Side-chain choices for a minibinder against a DUF6985 domain-containing protein

This site on a DUF6985 domain-containing protein from Betaproteobacteria asks a binder to match a helix and several loops at once. Nonpolar side chains lie among glutamates, other polar residues and exposed backbone, so the binder has to cover greasy surface without leaving polar groups buried and unpaired. The design considered here is a 63-residue minibinder that meets the site with two helices.

Target sequence: MFGLFKTPSFRDPALGELRRQGGMWRAEIALGDIRAPLALPGSRAAPDPQALAIARSIPTDYPDWRAGIAASLFEHYAPYAEAVATGAPEAHAENPPRISQPDQVWQHAAVEFVAVITLDGEPGVEIGYRVAWDEEHTLGARLRNGRLLELNGSVLPP

Starting binder sequence: SKAERRLSKFLKIYKDGQKNLKDAKKRYVESGGTKHTKEHVKPEIKFLEKIGKQINETLKEMQ

This is the structural model for those sequences.
């Protein structure tokens, strides 16, 4: 009985196979030497063409975004590290990372998802990061046209 | 003092948490009350409670 029904699929020449799940079209996308879950909006029949176009460019553009995203993540980290470093001993028992400069964040942050979302009425990219200094939240780097618009402190995985 | 600096950092984290809770409630309302968005409100409340305890403990230390 299971296996007689297939989730809708869509094949993109650059992104490969996308499958419909949870109201989104899902695939894997390359971000340098890692792969991450990708989620795109669209109808039940196909991903939005504009979202596909944006997503196809992400693997090429991401290396240029990393420095700006790292700087933003490091700015988010600083008050957590200072609070932990001067707090009760059990704050240190949560094993907070020691990060001295922005590029070191990558040893303590992992991409959880990549999504094309609507940002102020226009499509943009959200990259969700799970970070060691705030295990309660996924941080969202929000980009449009190669520009980091904000690092949101708590985003929902699509 | 050390306690005063620690309090200042926890207050900054607490203010960030208040924004996160506001955003979570907004997402819940804007989604029409889905289970997915509802389930992301309670963790923000729990986070504020956790940081609030750190603030209270730090205030006691300052007495």
């Amino acid at each position: 009985m299971f296996g007689l029904f297939k989730t809708p699929s869509f094949r993109d020449p650059a992104l490969g196979e996308l499958r419909r799940q949870g109201g989104m079209w899902r695939a894997e996308i390359a971000l340098g030497d890692i792969r991450a879950p990708l989620a795109l909006p669209g109808s039940r029949a196909a991903p939005d063409p504009q979202a596909l176009a944006i997503a196809r460019s992400i693997p090429t553009d991401y290396p240029d975004w990393r420095a700006g995203i790292a700087a933003s993540l490091f700015e988010h980290y600083a008050p957590y590290a200072e609070a932990v470093a001067t707090g009760a001993p059990e704050a240190h028992a949560e094993n907070p990372p020691r990060i001295s400069q922005p590029d070191q964040v990558w040893q303590h942050a992992a991409v959880e998802f990549v999504a094309v979302i609507t940002l102020d009425g226009e499509p943009g990219v959200e990259i969700g990061y799970r970070v060691a200094w705030d295990e309660e939240h996924t941080l969202g780097a929000r980009l449009r046209n190669g520009r980091l618009l904000e690092l949101n402190g708590s985003v929902l995985p699509p | 003092s050390k306690a005063e600096r620690r309090l200042s950092k926890f207050l900054k984290i607490y203010k960030d948490g208040q924004k996160n809770l506001k955003d979570a409630k907004k997402r819940y309302v804007e989604s029409g009350g889905t289970k997915h968005t509802k389930e992301h409100v309670k963790p923000e409340i729990k986070f504020l409670e956790k940081i609030g305890k750190q603030i209270n403990e730090t205030l006691k230390e300052m007495q």

All structures and binding effects described here are computed, and none has been measured. Each candidate makes one mutation in the parent, the best design up to that point, and is compared with it. Mutated positions are always the binder's, and every residue numbered above 63 is the target's.

The first candidate changes E to R at position 44, in the second helix, where the glutamate hydrogen bonds to target H137 and S154. The mutation is expected to hurt badly. The binder can no longer be placed reliably on the target, perhaps because a long, positive hydrogen-bond donor cannot stand in for a carboxylate acceptor.

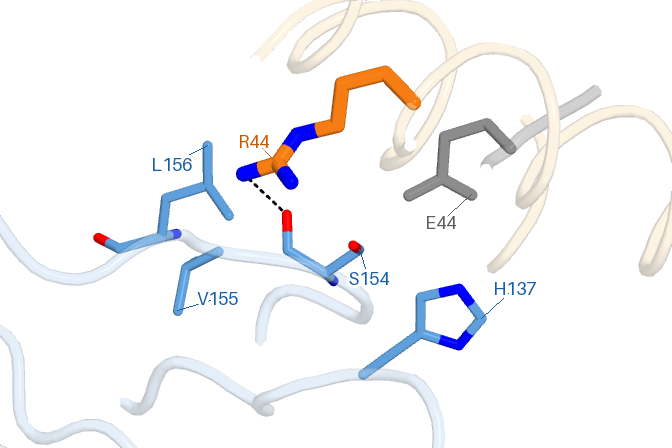
E to R at position 44, with the old side chain in gray, the new one in orange, and target H137, S154, V155 and L156 in blue. Throughout, dashed lines are the polar contacts of just the one model drawn; the text counts only contacts that most of the models share.

E to H at position 44 replaces the same partner of target H137 and S154 with a ring. This candidate comes out far behind in the prediction, with no dependable binding arrangement. Histidine can hydrogen bond, but it probably lacks the charge and geometry this spot needs.

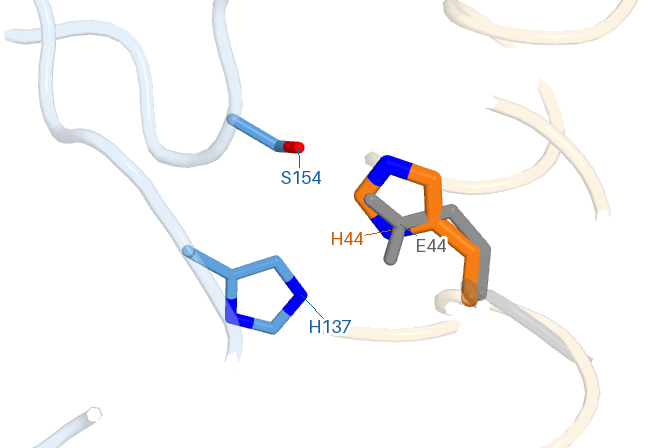
E to H at position 44, overlaid on the parent's pose, with target H137 and S154.

In the first helix, R to W at position 27 replaces an arginine that hydrogen bonds to the backbone of target S154 and rests against L156. Computed binding goes down. The binder's placement becomes uncertain, and a rigid indole may be a poor substitute for a flexible chain with a polar tip.

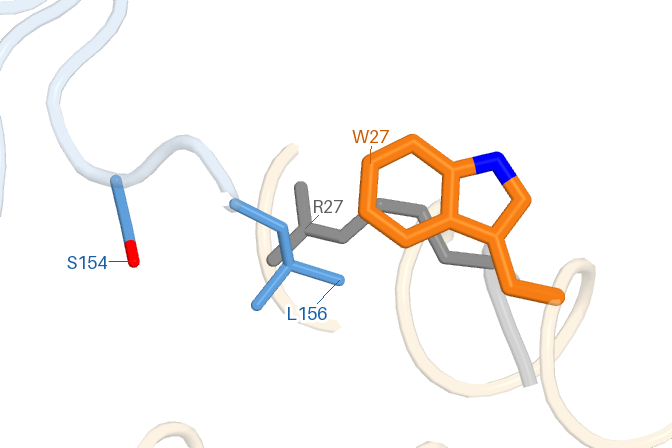
R to W at position 27, beside target S154 and L156.

F to L at position 10 alters a first-helix residue that lies against target A83. The mutation is expected to help, and this candidate becomes the parent. Leucine keeps the A83 contact, while binder R5 gains a salt bridge to target E82. The smaller side chain may let the binder and target helices settle together more comfortably.

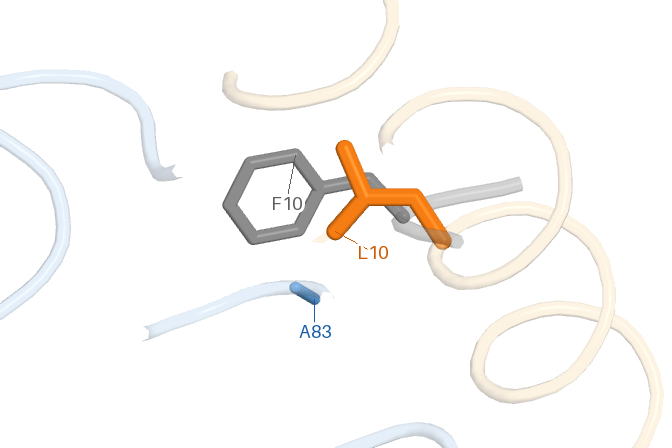
F to L at position 10, beside target A83.

E to Q at position 44 puts an amide in place of the carboxylate that bonds to target H137 and S154. It is predicted to be very damaging, and no trustworthy pose emerges. Glutamine has nearly the shape of glutamate, which suggests that the charge or the paired acceptor oxygens matter.

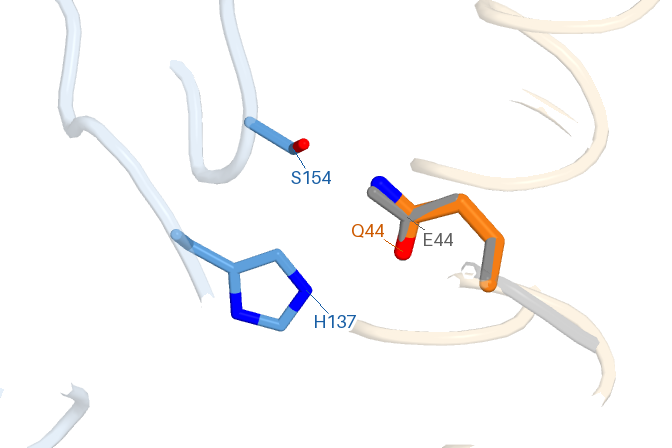
E to Q at position 44, overlaid on the parent's pose, with target H137 and S154.

N to Q at position 20 lengthens a first-helix side chain that sits against target G153 and S154. The candidate is expected to be a weaker binder. Glutamine keeps those contacts, but binder R6 loses its hydrogen bond to the backbone of target T86, possibly because the extra length nudges the helix.

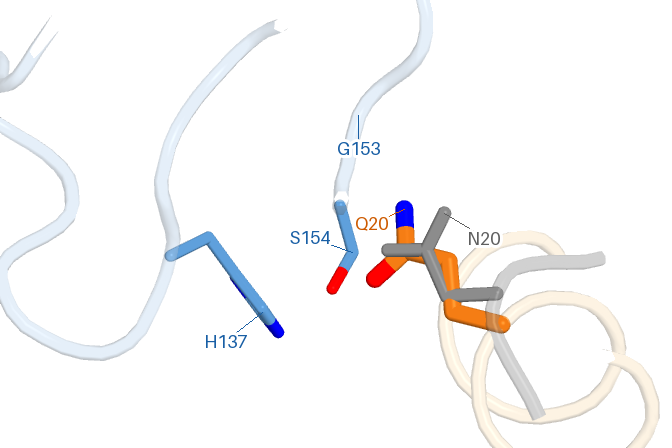
N to Q at position 20, with target H137, G153 and S154.

E to D at position 44 offers target H137 and S154 the same carboxylate on a shorter chain. Computed binding goes down sharply, and the model finds no convincing way to seat the binder. Charge alone is apparently insufficient without the reach of glutamate.

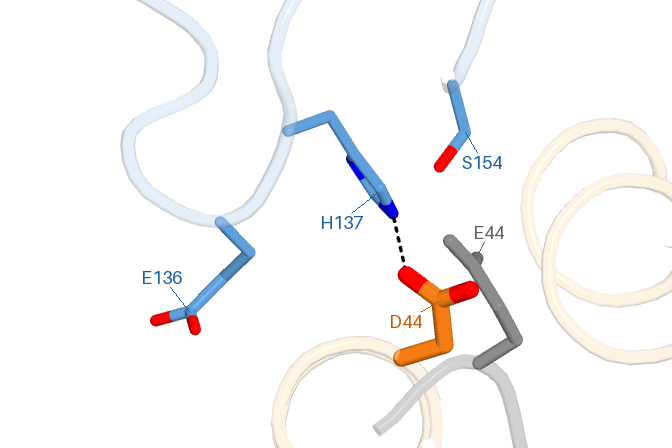
E to D at position 44, with target E136, H137 and S154.

R to E at position 6 reverses the charge of a first-helix residue that hydrogen bonds to the backbone of target T86 and lies against T86 and G87. This is expected to hurt a great deal. The complex becomes poorly defined. Glutamate cannot donate a hydrogen bond to a backbone carbonyl, and the acidic target surface may repel it.

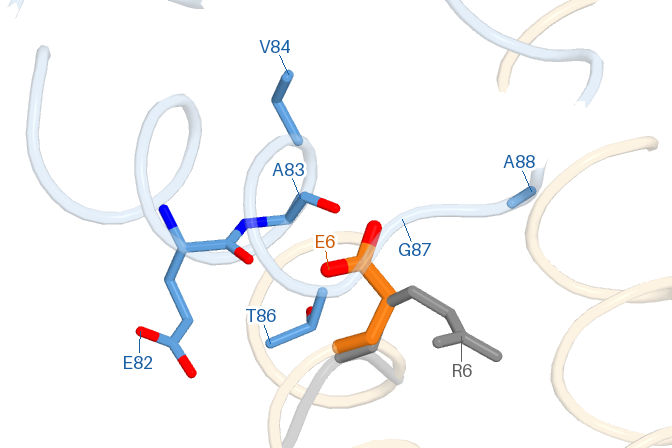
R to E at position 6, overlaid on the parent's pose, with target E82, T86, G87 and their neighbors.

D to P at position 23 changes a first-helix residue that only grazes target N152. The candidate falls far behind in the prediction and has no reliable pose. With so little contact to lose, the likely cause is structural, since proline lacks the backbone NH needed in the middle of a helix.

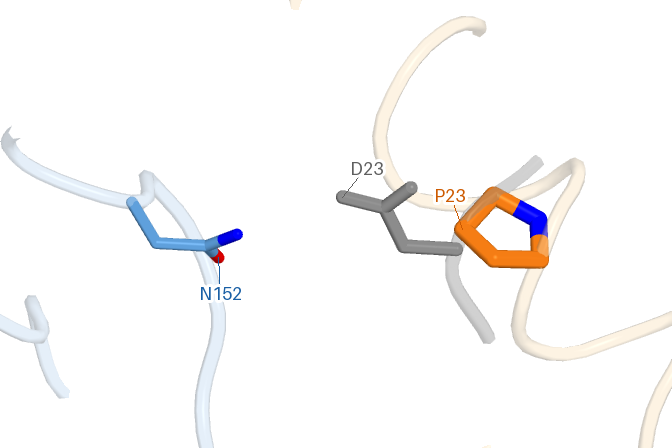
D to P at position 23, beside target N152.

One turn earlier, K to N at position 19 replaces another residue in marginal contact with target N152. The mutation is predicted to be damaging. Asparagine makes no consistent contact with the target, whereas the longer, positive lysine may benefit from nearby target E150.

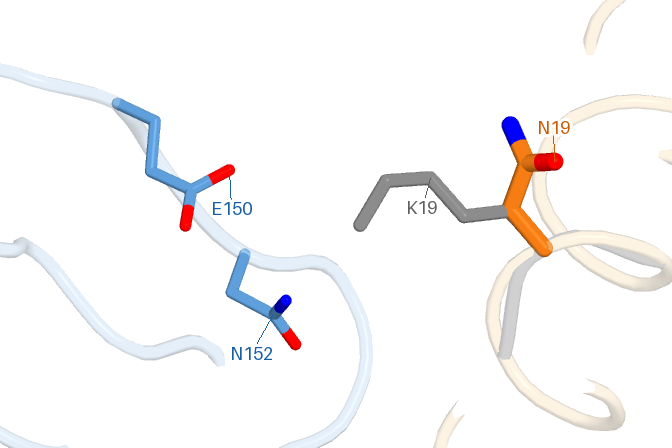
K to N at position 19, with target E150 and N152.

K to R at position 50 exchanges positive side chains where the second helix forms a salt bridge with target E136. Computed binding is essentially unchanged, so the parent stays. Arginine makes the same bridge and appears to add nothing.

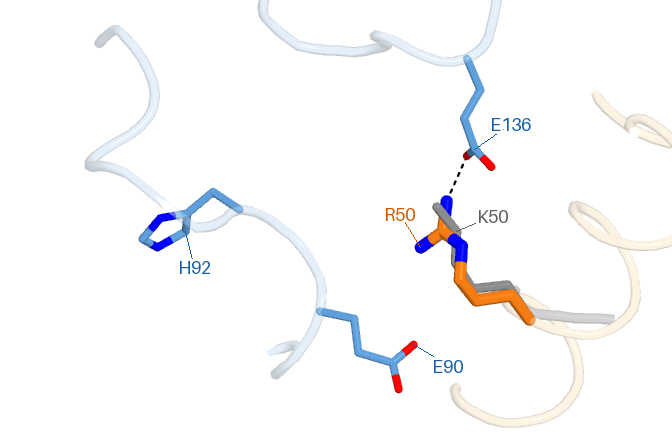
K to R at position 50, with target E90, H92 and E136.

I to M at position 13 changes a first-helix residue nestled against target P79 and Y80. The result is expected to be a much weaker binder. Methionine retains Y80 but loses P79. Elsewhere, binder N20 loses target G153 and binder H40 picks up target P157. The branched shape of isoleucine probably fits this patch better than a flexible, unbranched chain.

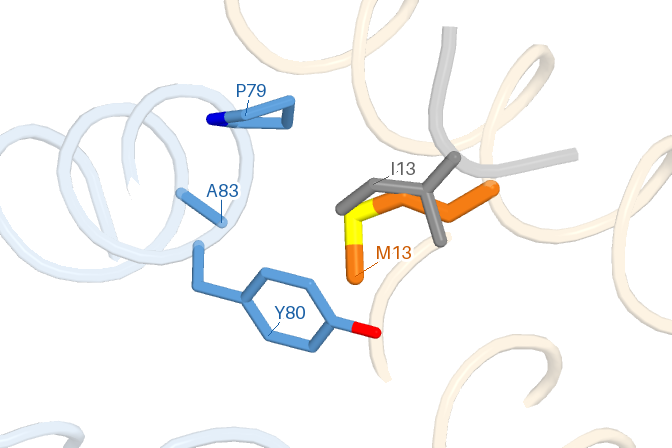
I to M at position 13, with target P79, Y80 and A83.

F to L at position 47 replaces a second-helix ring that touches target Y80, E136 and H137 in the parent. Computed binding drops steeply. The binder adopts a different pose, with leucine against target S154 and L156, suggesting that the broad aromatic ring helps set its orientation.

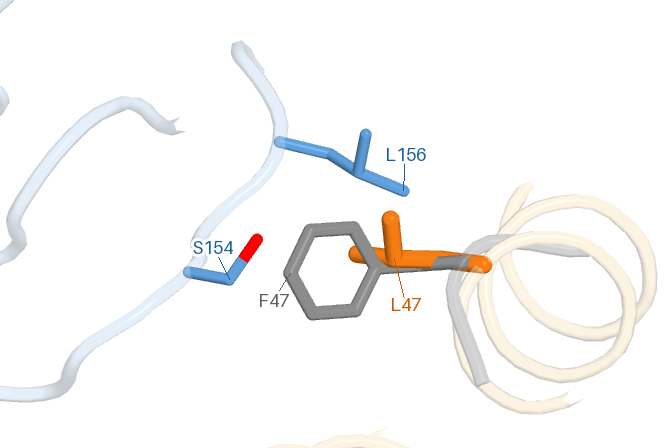
F to L at position 47, with the parent overlaid on the candidate's pose, beside target S154 and L156.

P to K at position 43 changes a second-helix residue that has no persistent target contact. This candidate comes out ahead in the prediction and becomes the parent. Lysine hydrogen bonds to the backbone of target E136, and binder H40 gains a hydrogen bond to target S154. Less favorably, binder R27 sits close to the similarly charged target R142, and binder R5 loses its bridge to E82. The benefit could come from the new bonds, the positive charge or a more regular helix without proline.

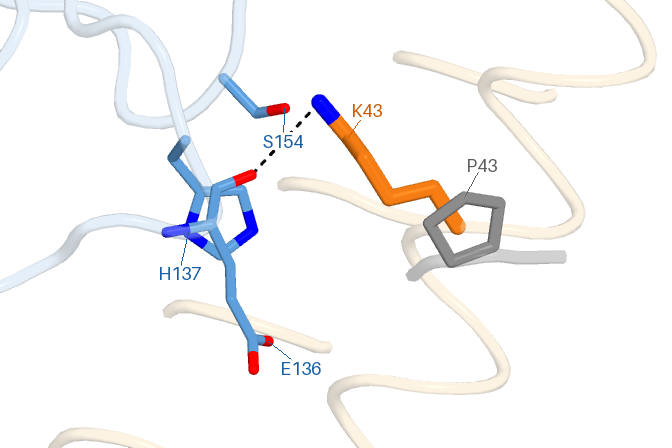
P to K at position 43, with target E136, H137 and S154.

K to A at position 9 shortens a first-helix side chain that lies against target P79 and E82. The mutation is predicted to be highly advantageous and is carried forward. Alanine touches P79, E82 and now A83. Binder K2 and R5 reach target T86, and R5 regains its salt bridge with E82. A methyl group probably allows a closer approach to the target helix than lysine does.

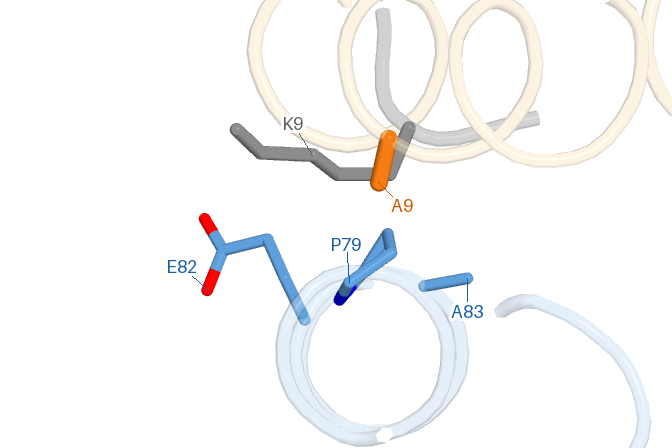
K to A at position 9, with target P79, E82 and A83.

K to R at position 43 replaces the lysine bonded to the backbone of target E136. The candidate comes out level in the prediction, and lysine is kept. Arginine only brushes target L156, and binder N20 loses a hydrogen bond to the backbone of target S154. The E136 bond therefore seems dispensable, leaving positive charge or the absence of proline as likelier explanations for the earlier gain.

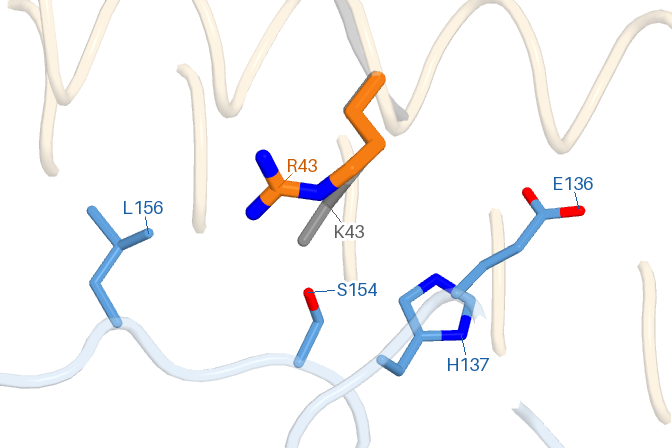
K to R at position 43, with target E136, H137, S154 and L156.

K to N at position 50 puts a short, neutral residue in place of the lysine paired with target E136. It is predicted to be tolerated, with no clear gain, and the parent is retained. Asparagine makes only glancing contact with target H92, so the salt bridge probably contributes little, as is common for ion pairs exposed to water.

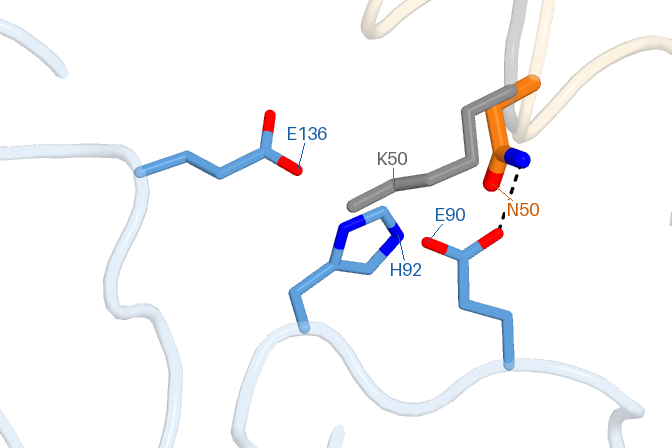
K to N at position 50, with target E90, H92 and E136.

A to F at position 9 places a ring where alanine meets target P79, E82 and A83. This is expected to hurt severely. Phenylalanine touches P79, Y80 and A83, while binder N20 loses its bond to the backbone of target S154. Like lysine, it may be too large to let the helices sit close together.

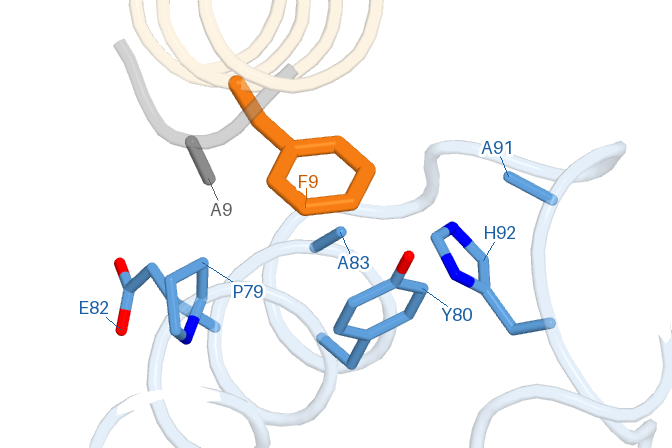
A to F at position 9, with target P79, Y80, E82, A83, A91 and H92.

H to F at position 40 replaces a second-helix histidine that hydrogen bonds to target S154 and leans on L156. Computed binding holds about steady, and the parent stands. Phenylalanine lies against S154, V155 and L156, so added nonpolar contact may offset the lost hydrogen bond.

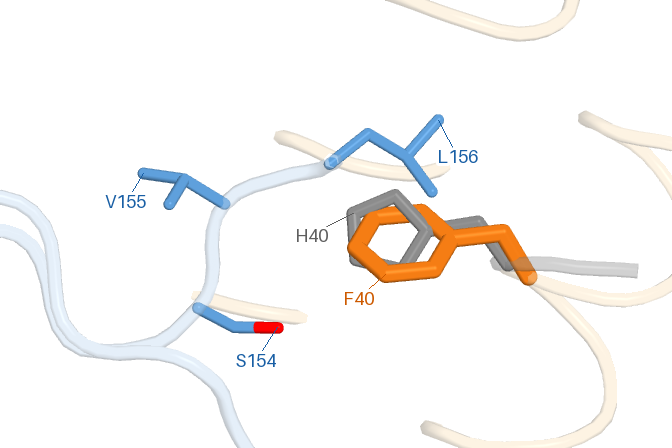
H to F at position 40, with target S154, V155 and L156.

The best design in the series combines F to L at position 10, P to K at position 43 and K to A at position 9. It is expected to be a much stronger binder than the starting design, and its interface is modelled with confidence.

Final binder sequence: SKAERRLSALLKIYKDGQKNLKDAKKRYVESGGTKHTKEHVKKEIKFLEKIGKQINETLKEMQ

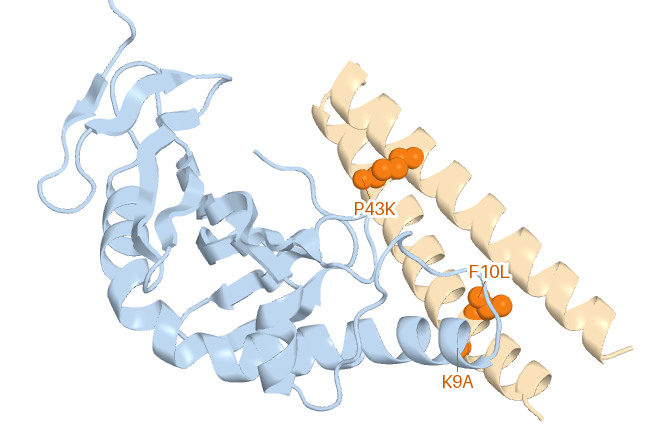
The final complex, with the target in pale blue, the binder in pale orange and the side chains that differ from the start as orange spheres.

Along the target helix, the predictions favor a close fit from compact binder residues: alanine at position 9, leucine at 10 and branched isoleucine at 13, together covering target P79, Y80, E82 and A83. Arginine at position 6 extends this patch to the backbone of target T86. At the target loops, they favor glutamate at position 44 for H137 and S154, with phenylalanine at 47 against E136 and H137. Binder K19, N20 and R27 are each preferred to the one alternative tried.

There is more predicted freedom at binder position 43, which takes lysine or arginine, at 40, which takes histidine or phenylalanine, and at 50, which does not appear to need a charge. The predictions argue against bulk at position 9, a negative charge at 6, methionine at 13, leucine at 47, proline at 23 or 43, and changes to either the charge or the reach of the glutamate at 44.